# Designing a minibinder for a mycobacterial EspA/EspE-like protein

The target is an ESX-1 secretion-associated protein EspA/EspE-like domain-containing protein from Mycobacteriaceae.

Target: MSVVDAFLSTWARARASFGEGIPQDGGGLDHSARLESLRDEVESATPGSDWTGAGAEGYRDRNARQARALGALADLDRRLAAEVDRSAAVVAAGRRELDAVRQWVLDAAATTPETPAGQQMLWPVISKGAGEVAEIIQRSHSDLAAIAARMRTLGAEYEELGRSAR

Starting binder: MSKKERRKHAFAMTVEILAMVGTKEEVIRYGLDLYKDDDDAREDWIEALRAEFPGDPEAEAAIEEAQ

The predicted pose of the binder on its target:
């Protein structure tokens, strides 16, 4: 086994952890435009000042609460979609960065004799490549963990909005 | 993540790769020679060696001899 083959074996495990599928984007989760249109319709249906009395005030209060709930839901959808987009971007960047490290190692190895001495001359190249791979994994996992934490917070906000809308 | 924590992960991966193609002694000496003037890096290299060769008396003897 060459030192490049050993590097590529470990690199391939790292690369596989980023997956090969099309990253999900947030567009299918973002209903904010439709929710804002509904909010606007609720606000437009609210009677003007020429309708008075306790019944009119109760109707206006309910419409205002409904409009606020729709706006809040639109904001949550928009924020969730943004986090999904950020996650996809982290994965895509990690894939590109890993692919670049692989190519850099291969380019360096292409100029090195396949003798035992030549293989040992690659050890600093492999050490640097391994460091880059490790950094990419650690940074990407840290970013994804932060995204996951924010998504859990959004989940709690969705639940709170559902309770208050009852 | 701290700079020290990042280096520990980088060294762990480097030791894993080099151990596939080098002898235990070669891998040990590579890092100890490279980091002979950097006590903190040398200790991190030793930690990576111990993770790769856990409880290995030959590795421990070679680490002691190379220092």
């Amino acid at each position: 086994m060459s030192v490049v083959d050993a590097f590529l074996s470990t690199w391939a495990r790292a690369r596989a952890s980023f997956g090969e599928g099309i990253p999900q984007d947030g567009g299918g989760l973002d209903h904010s435009a439709r929710l804002e249109s509904l909010r606007d319709e609720v606000e437009s249906a609210t009677p003007g000042s020429d309708w008075t009395g306790a019944g009119a005030e109760g109707y206006r209060d309910r419409n205002a609460r409904q409009a606020r709930a729709l706006g809040a839901l639109a904001d949550l959808d928009r924020r969730l979609a943004a986090e999904v987009d950020r996650s996809a971007a982290v994965v895509a960047a990690g894939r590109r960065e890993l692919d670049a490290v692989r190519q850099w190692v291969l380019d360096a190895a292409a100029t090195t004799p396949e003798t035992p001495a030549g293989q040992q001359m690659l050890w600093p190249v492999i050490s640097k490549g391994a460091g880059e791979v490790a950094e990419i994994i650690q940074r990407s996992h840290s970013d994804l963990a932060a995204i996951a934490a924010r998504m859990r917070t959004l989940g709690a906000e969705y639940e709170e909005l559902g309770r208050s809308a009852r | 993540m701290s700079k020290k924590e990042r280096r520990k992960h980088a060294f762990a991966m480097t030791v894993e790769i080099l151990a596939m193609v080098g002898t235990k002694e070669e891998v040990i000496r590579y890092g100890l020679d490279l980091y002979k003037d950097d006590d903190d890096a040398r200790e991190d290299w030793i930690e990576a060696l111990r993770a790769e060769f856990p409880g290995d008396p030959e590795a421990e003897a070679a680490i002691e001899e190379a220092q």

All structures and effects described here come from computation, not measurement.

## Trial 1: p.His9Leu + p.Met20Ala + p.Val21Thr

On the binder's first helix, His9 touches target Gln138, Met20 touches Met1 and Ala6, and Val21 touches Met1 and Val3. Are these mutations predicted to benefit engagement?

Yes, and this variant becomes the incumbent, the best design so far. Leu9 adds target Ala134, Ala20 only grazes its partners, and Thr21 meets Ser2 and Val3. Binder Glu5 and Arg6 gain backbone hydrogen bonds to Gln138. Leucine's nonpolar packing may help, but the three changes share the credit.

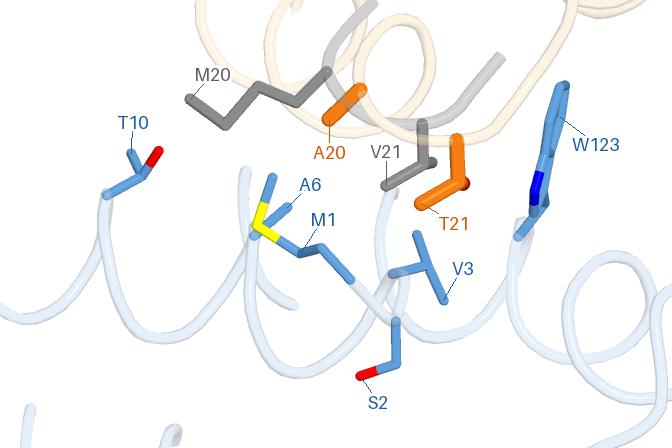
Mutations p.Val21Thr + p.Met20Ala near target Met1, Ser2, Val3 and Ala6, with old side chains gray, new ones orange and target residues blue. The close-ups each come from a single predicted structure, whose polar contacts are dashed; the discussion ignores those that don't recur across predictions.

## Trial 2: p.Glu5Ile + p.Leu9Gly + p.Tyr30Asp

Binder Glu5 hydrogen-bonds to target Gln138, Leu9 contacts Ala134 and Gln138, and second-helix Tyr30 rests against Trp123. Does replacing them damage predicted binding?

It does. None of the replacements keeps a steady contact, and the binder docks differently, probably because two packing side chains are gone.

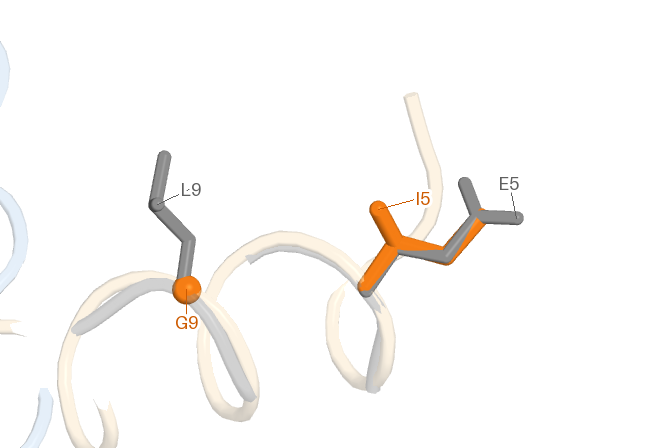
Mutations p.Leu9Gly + p.Glu5Ile, with the old binder superimposed on the new pose.

## Trial 3: p.Glu16Leu + p.Leu18Met + p.Ala20Leu

Binder Glu16 forms a salt bridge with target Arg13, Leu18 contacts Trp123 and Ile126, and Ala20 grazes Met1 and Ala6. Is a stronger partner expected?

No, a much weaker one, with no reliable placement. Losing the charge pair is one plausible cause.

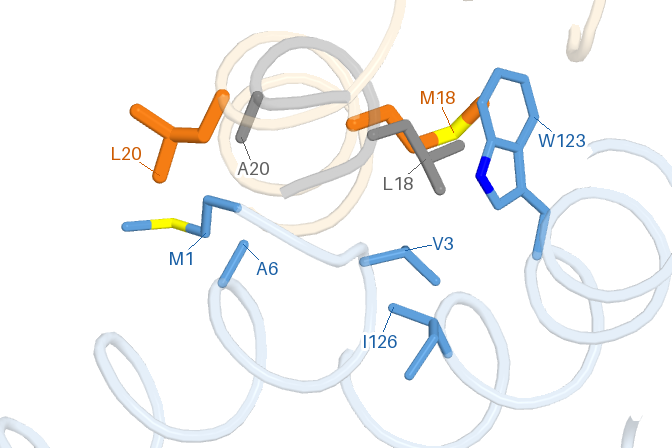
Mutations p.Leu18Met + p.Ala20Leu near target Met1, Ala6, Trp123 and Ile126.

## Trial 4: p.Leu9Ile

Binder Leu9 lies against target Ala134 and Gln138. Can its isomer be regarded as beneficial?

No, it is predicted to be detrimental. Ile9 keeps only Gln138, and binder Glu5 loses its hydrogen bond. Branching next to the backbone probably fits this helical site less well.

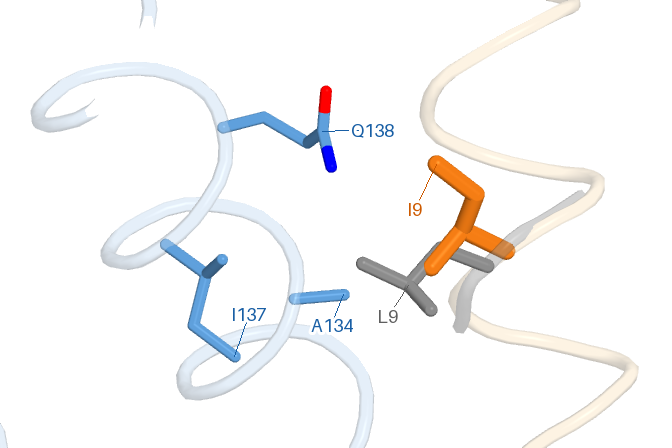
Mutation p.Leu9Ile beside target Ala134, Ile137 and Gln138.

## Trial 5: p.Arg6Ala + p.Leu9Ala + p.Val27Arg

Binder Arg6 contacts target Glu135 and Gln138, Leu9 contacts Ala134 and Gln138, and second-helix Val27 touches Trp123. Do these mutations harm modelled binding?

They do, severely, leaving the docking uncertain. Two alanines strip away packing surface while arginine puts charge at a nonpolar contact; either could be responsible.

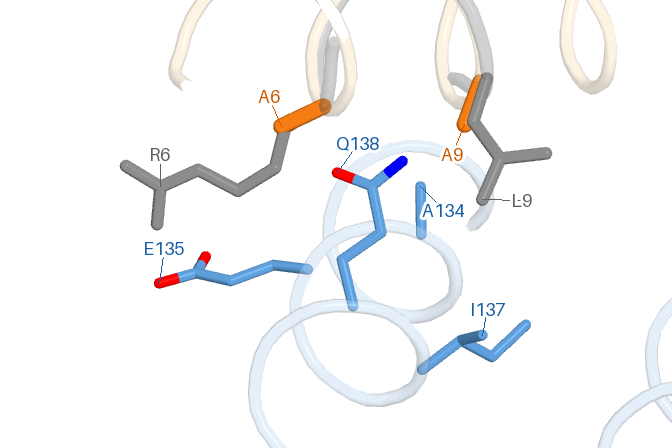
Mutations p.Arg6Ala + p.Leu9Ala, overlaid on the earlier pose near target Ala134, Glu135 and Gln138.

## Trial 6: p.Thr21Val

Binder Thr21 meets target Ser2 and Val3. Does restoring valine give a stronger predicted partner?

No, a roughly equivalent one, so Thr21 stays. Val21 touches only Val3, and binder Leu18 loses Ile126. The hydroxyl seems dispensable, suggesting that the first trial's gain came from position 9, position 20 or both.

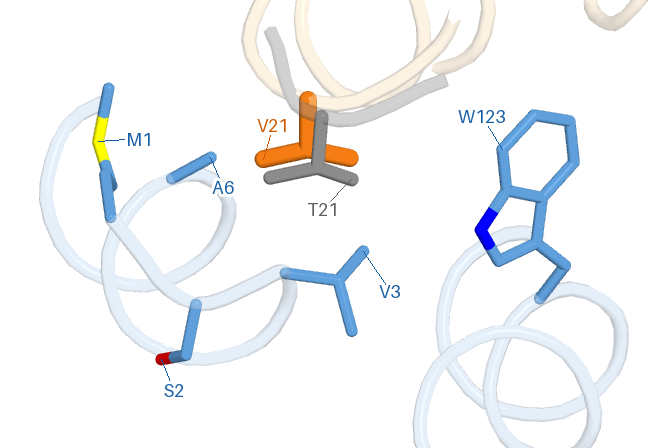
Mutation p.Thr21Val near target Ser2 and Val3.

## Trial 7: p.Ala10Leu + p.Tyr30Phe

Binder Ala10 brushes target Ala130, Gly131 and Ala134, while Tyr30 leans on Trp123. Is this pair expected to aid engagement?

No, it is highly detrimental, and no dependable complex emerges. Leucine may be too bulky against the target helix, though tyrosine's lost hydroxyl could also matter.

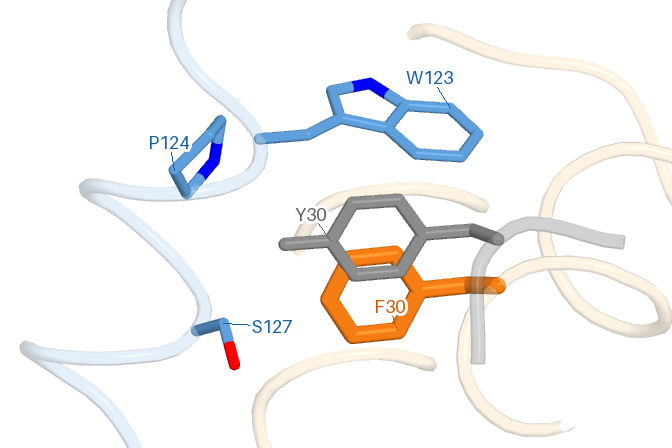
Mutation p.Tyr30Phe, overlaid on the earlier pose near target Trp123, Pro124 and Ser127.

## Trial 8: p.Leu9Thr

Binder Leu9 covers target Ala134 and Gln138. Does threonine here damage predicted binding?

It does, badly, although Thr9 touches Ala134 and hydrogen-bonds to Gln138. Threonine branches early like isoleucine but is smaller and polar, so its bond apparently cannot replace leucine's packing.

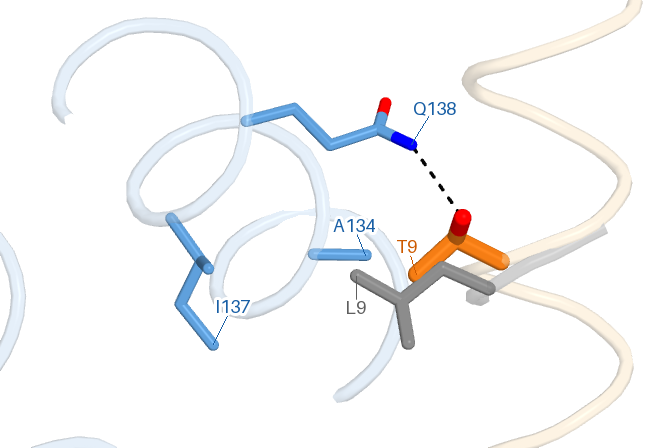
Mutation p.Leu9Thr beside target Ala134, Ile137 and Gln138.

## Trial 9: p.Glu5Val + p.Tyr35Met

Binder Glu5 makes a backbone hydrogen bond to target Gln138; Tyr35, on the second helix, has no lasting target contact. Should these mutations yield a stronger partner?

No, a weaker one is predicted. Val5 merely skims Gln138, and Met35 stays off the interface. Valine may disturb the helix, or methionine the binder's own packing.

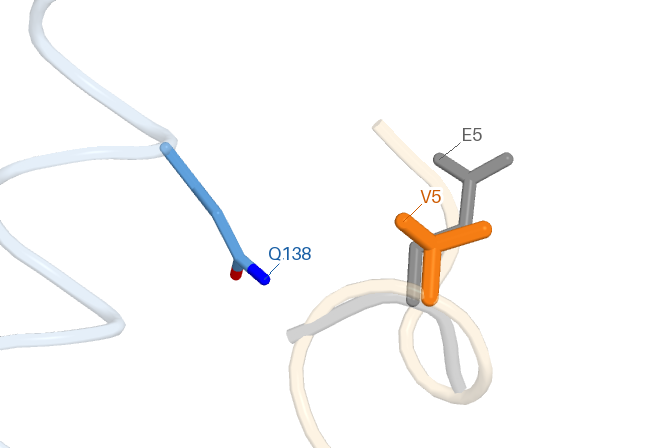
Mutation p.Glu5Val beside target Gln138.

## Trial 10: p.Arg6Lys + p.Ala10Lys

Binder Arg6 engages target Glu135 and Gln138, and Ala10 brushes Ala130, Gly131 and Ala134. Are two lysines beneficial in the model?

No, they are detrimental. Lys6 forms a salt bridge with Glu135 but leaves Gln138, and Lys10 lies against Gly131. As with leucine earlier, position 10 may lack room, though neither substitution there is tested alone.

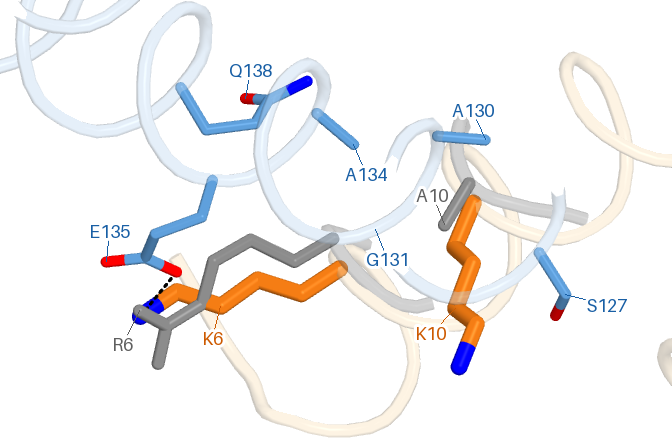
Mutations p.Arg6Lys + p.Ala10Lys facing target Gly131, Ala134, Glu135 and Gln138.

## Trial 11: p.Ile17Val + p.Leu18Val + p.Gly22His

Binder Ile17 nestles among target Ala6, Phe7, Thr10 and Ile126, Leu18 contacts Trp123 and Ile126, and loop residue Gly22 grazes Trp123. Does predicted binding suffer from these mutations?

It does, greatly, and the binder's position becomes unclear. Shorter valines may underfill the hydrophobic center, and histidine may strain the loop.

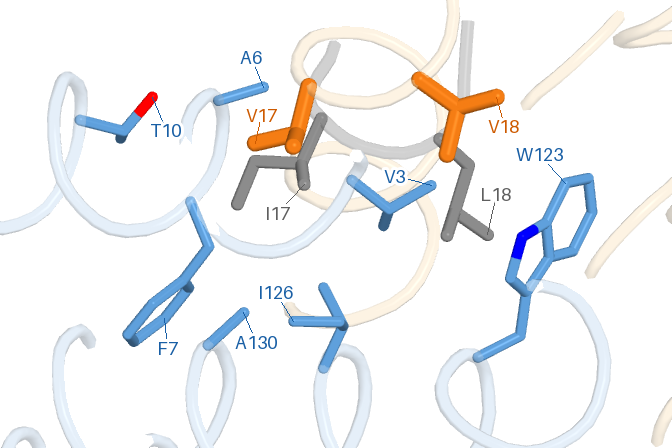
Mutations p.Ile17Val + p.Leu18Val near target Phe7, Trp123 and Ile126.

## Trial 12: p.Thr21Ile

Binder Thr21 sits against target Ser2 and Val3. Does isoleucine make a stronger modelled partner?

No, a far weaker one. Ile21 touches Val3 and reaches Trp123. Since valine is tolerated, the extra carbon probably crowds the site.

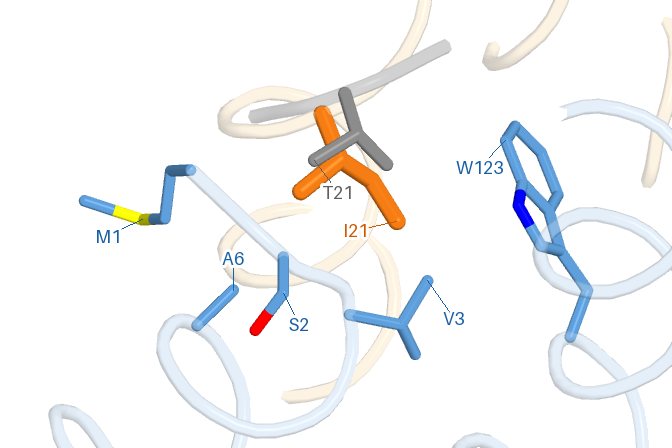
Mutation p.Thr21Ile near target Ser2, Val3 and Trp123.

## Trial 13: p.Met13Leu + p.Arg29Lys

Binder Met13 contacts target Thr10, Val133 and Ala134; second-helix Arg29 has no steady partner on the target. Is this pair predicted to benefit engagement?

Yes, and it becomes the incumbent. Leu13 contacts Val133 and Ala134, binder Glu16 gains a hydrogen bond to Thr10, and Thr21 loses Val3. Lys29 remains off the interface, so the less flexible leucine is the likelier cause, though it is not isolated.

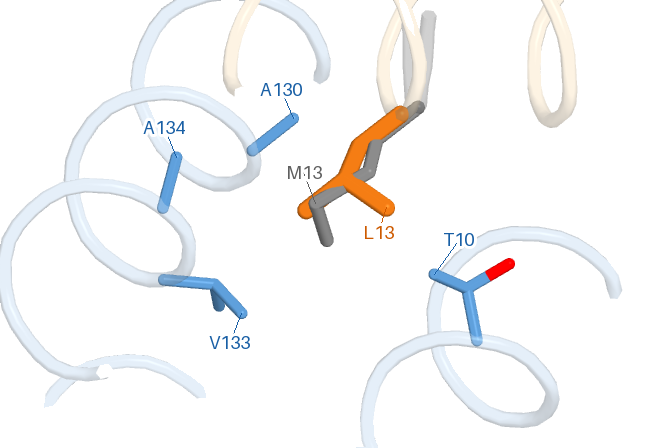
Mutation p.Met13Leu near target Thr10, Val133 and Ala134.

## Trial 14: p.Arg6Gln + p.Thr14Ile

Binder Arg6 now rests on target Gln138 and makes a backbone hydrogen bond to it, while Thr14 touches Ser127. Do these mutations damage computed binding?

They do, heavily. Gln6 only skims Glu135, and Ile14 keeps Ser127. Binder Glu5, Leu18 and Glu26 lose their links to target Gln138, Ile126 and Gln120, respectively. Such scattered losses suggest a small shift, perhaps forced by the bulkier isoleucine.

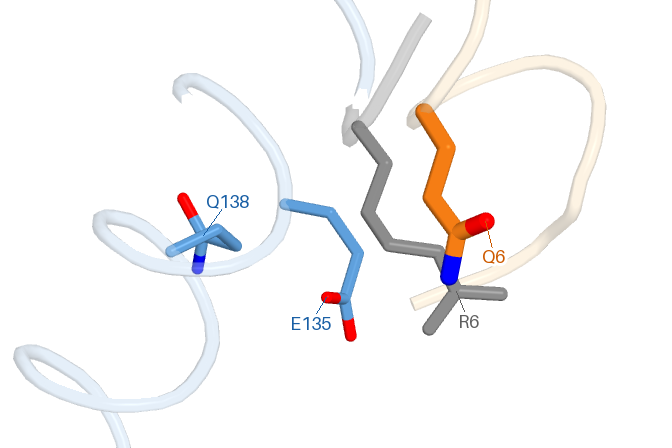
Mutation p.Arg6Gln near target Glu135 and Gln138.

## Trial 15: p.Arg6Glu

Binder Arg6 contacts target Gln138. Is reversing its charge expected to give a stronger partner?

No, a weaker one. Glu6 lies against target Glu135, where like charges probably repel. Binder Glu5 and Glu16 lose their hydrogen bonds to Gln138 and Thr10, although Thr21 regains Val3.

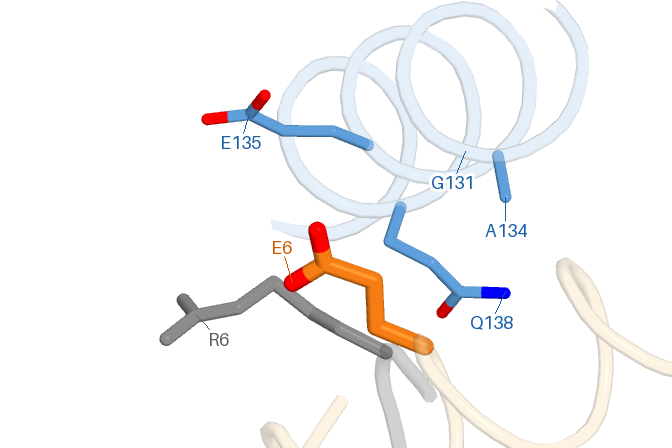
Mutation p.Arg6Glu near target Glu135 and Gln138.

## Trial 16: p.Arg6Thr

Binder Arg6 leans on and hydrogen-bonds to target Gln138. Can threonine here be regarded as beneficial?

Yes, predicted binding improves, and the mutation is kept. Thr6 fits against Ala134, Glu135 and Gln138. The backbone hydrogen bonds from positions 5 and 6 disappear, so compact, uncharged packing seems to matter more.

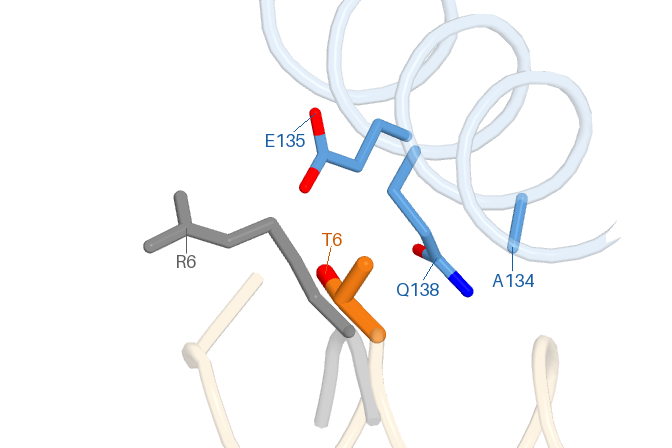
Mutation p.Arg6Thr against target Ala134, Glu135 and Gln138.

## What the target wants

The best design carries p.Arg6Thr + p.His9Leu + p.Met13Leu + p.Met20Ala + p.Val21Thr + p.Arg29Lys. Its interface is confidently modelled, and its predicted binding is far better than the starting binder's.

Final binder: MSKKETRKLAFALTVEILAATGTKEEVIKYGLDLYKDDDDAREDWIEALRAEFPGDPEAEAAIEEAQ

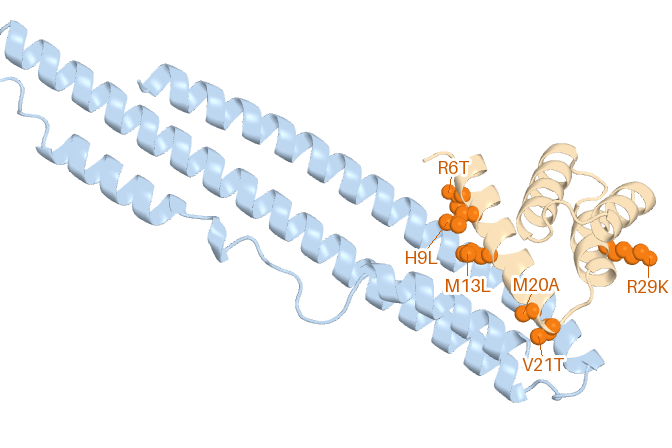
The final complex, target pale blue and binder pale orange, with mutated side chains as orange spheres.

The predictions favor a closely fitting, largely nonpolar first helix: compact Thr6 against target Ala134, Glu135 and Gln138, Leu9 against Ala134, Ile137 and Gln138, and Leu13 against Thr10 and Val133. Position 21, beside target Ser2 and Val3, suits threonine or valine.

Other preferences rest only on combined mutations. They favor keeping hydrophobic Ile17 and Leu18 around target Phe7, Trp123 and Ile126, acidic Glu16 opposite target Arg13, and Val27 and Tyr30 against target Trp123, with small residues at binder positions 10, 14 and 20.

The predictions argue against negative charge at binder position 6, early branching at 9 and extra bulk at 21. At this interface, a new hydrogen bond or salt bridge does not appear to make up for a poorer fit.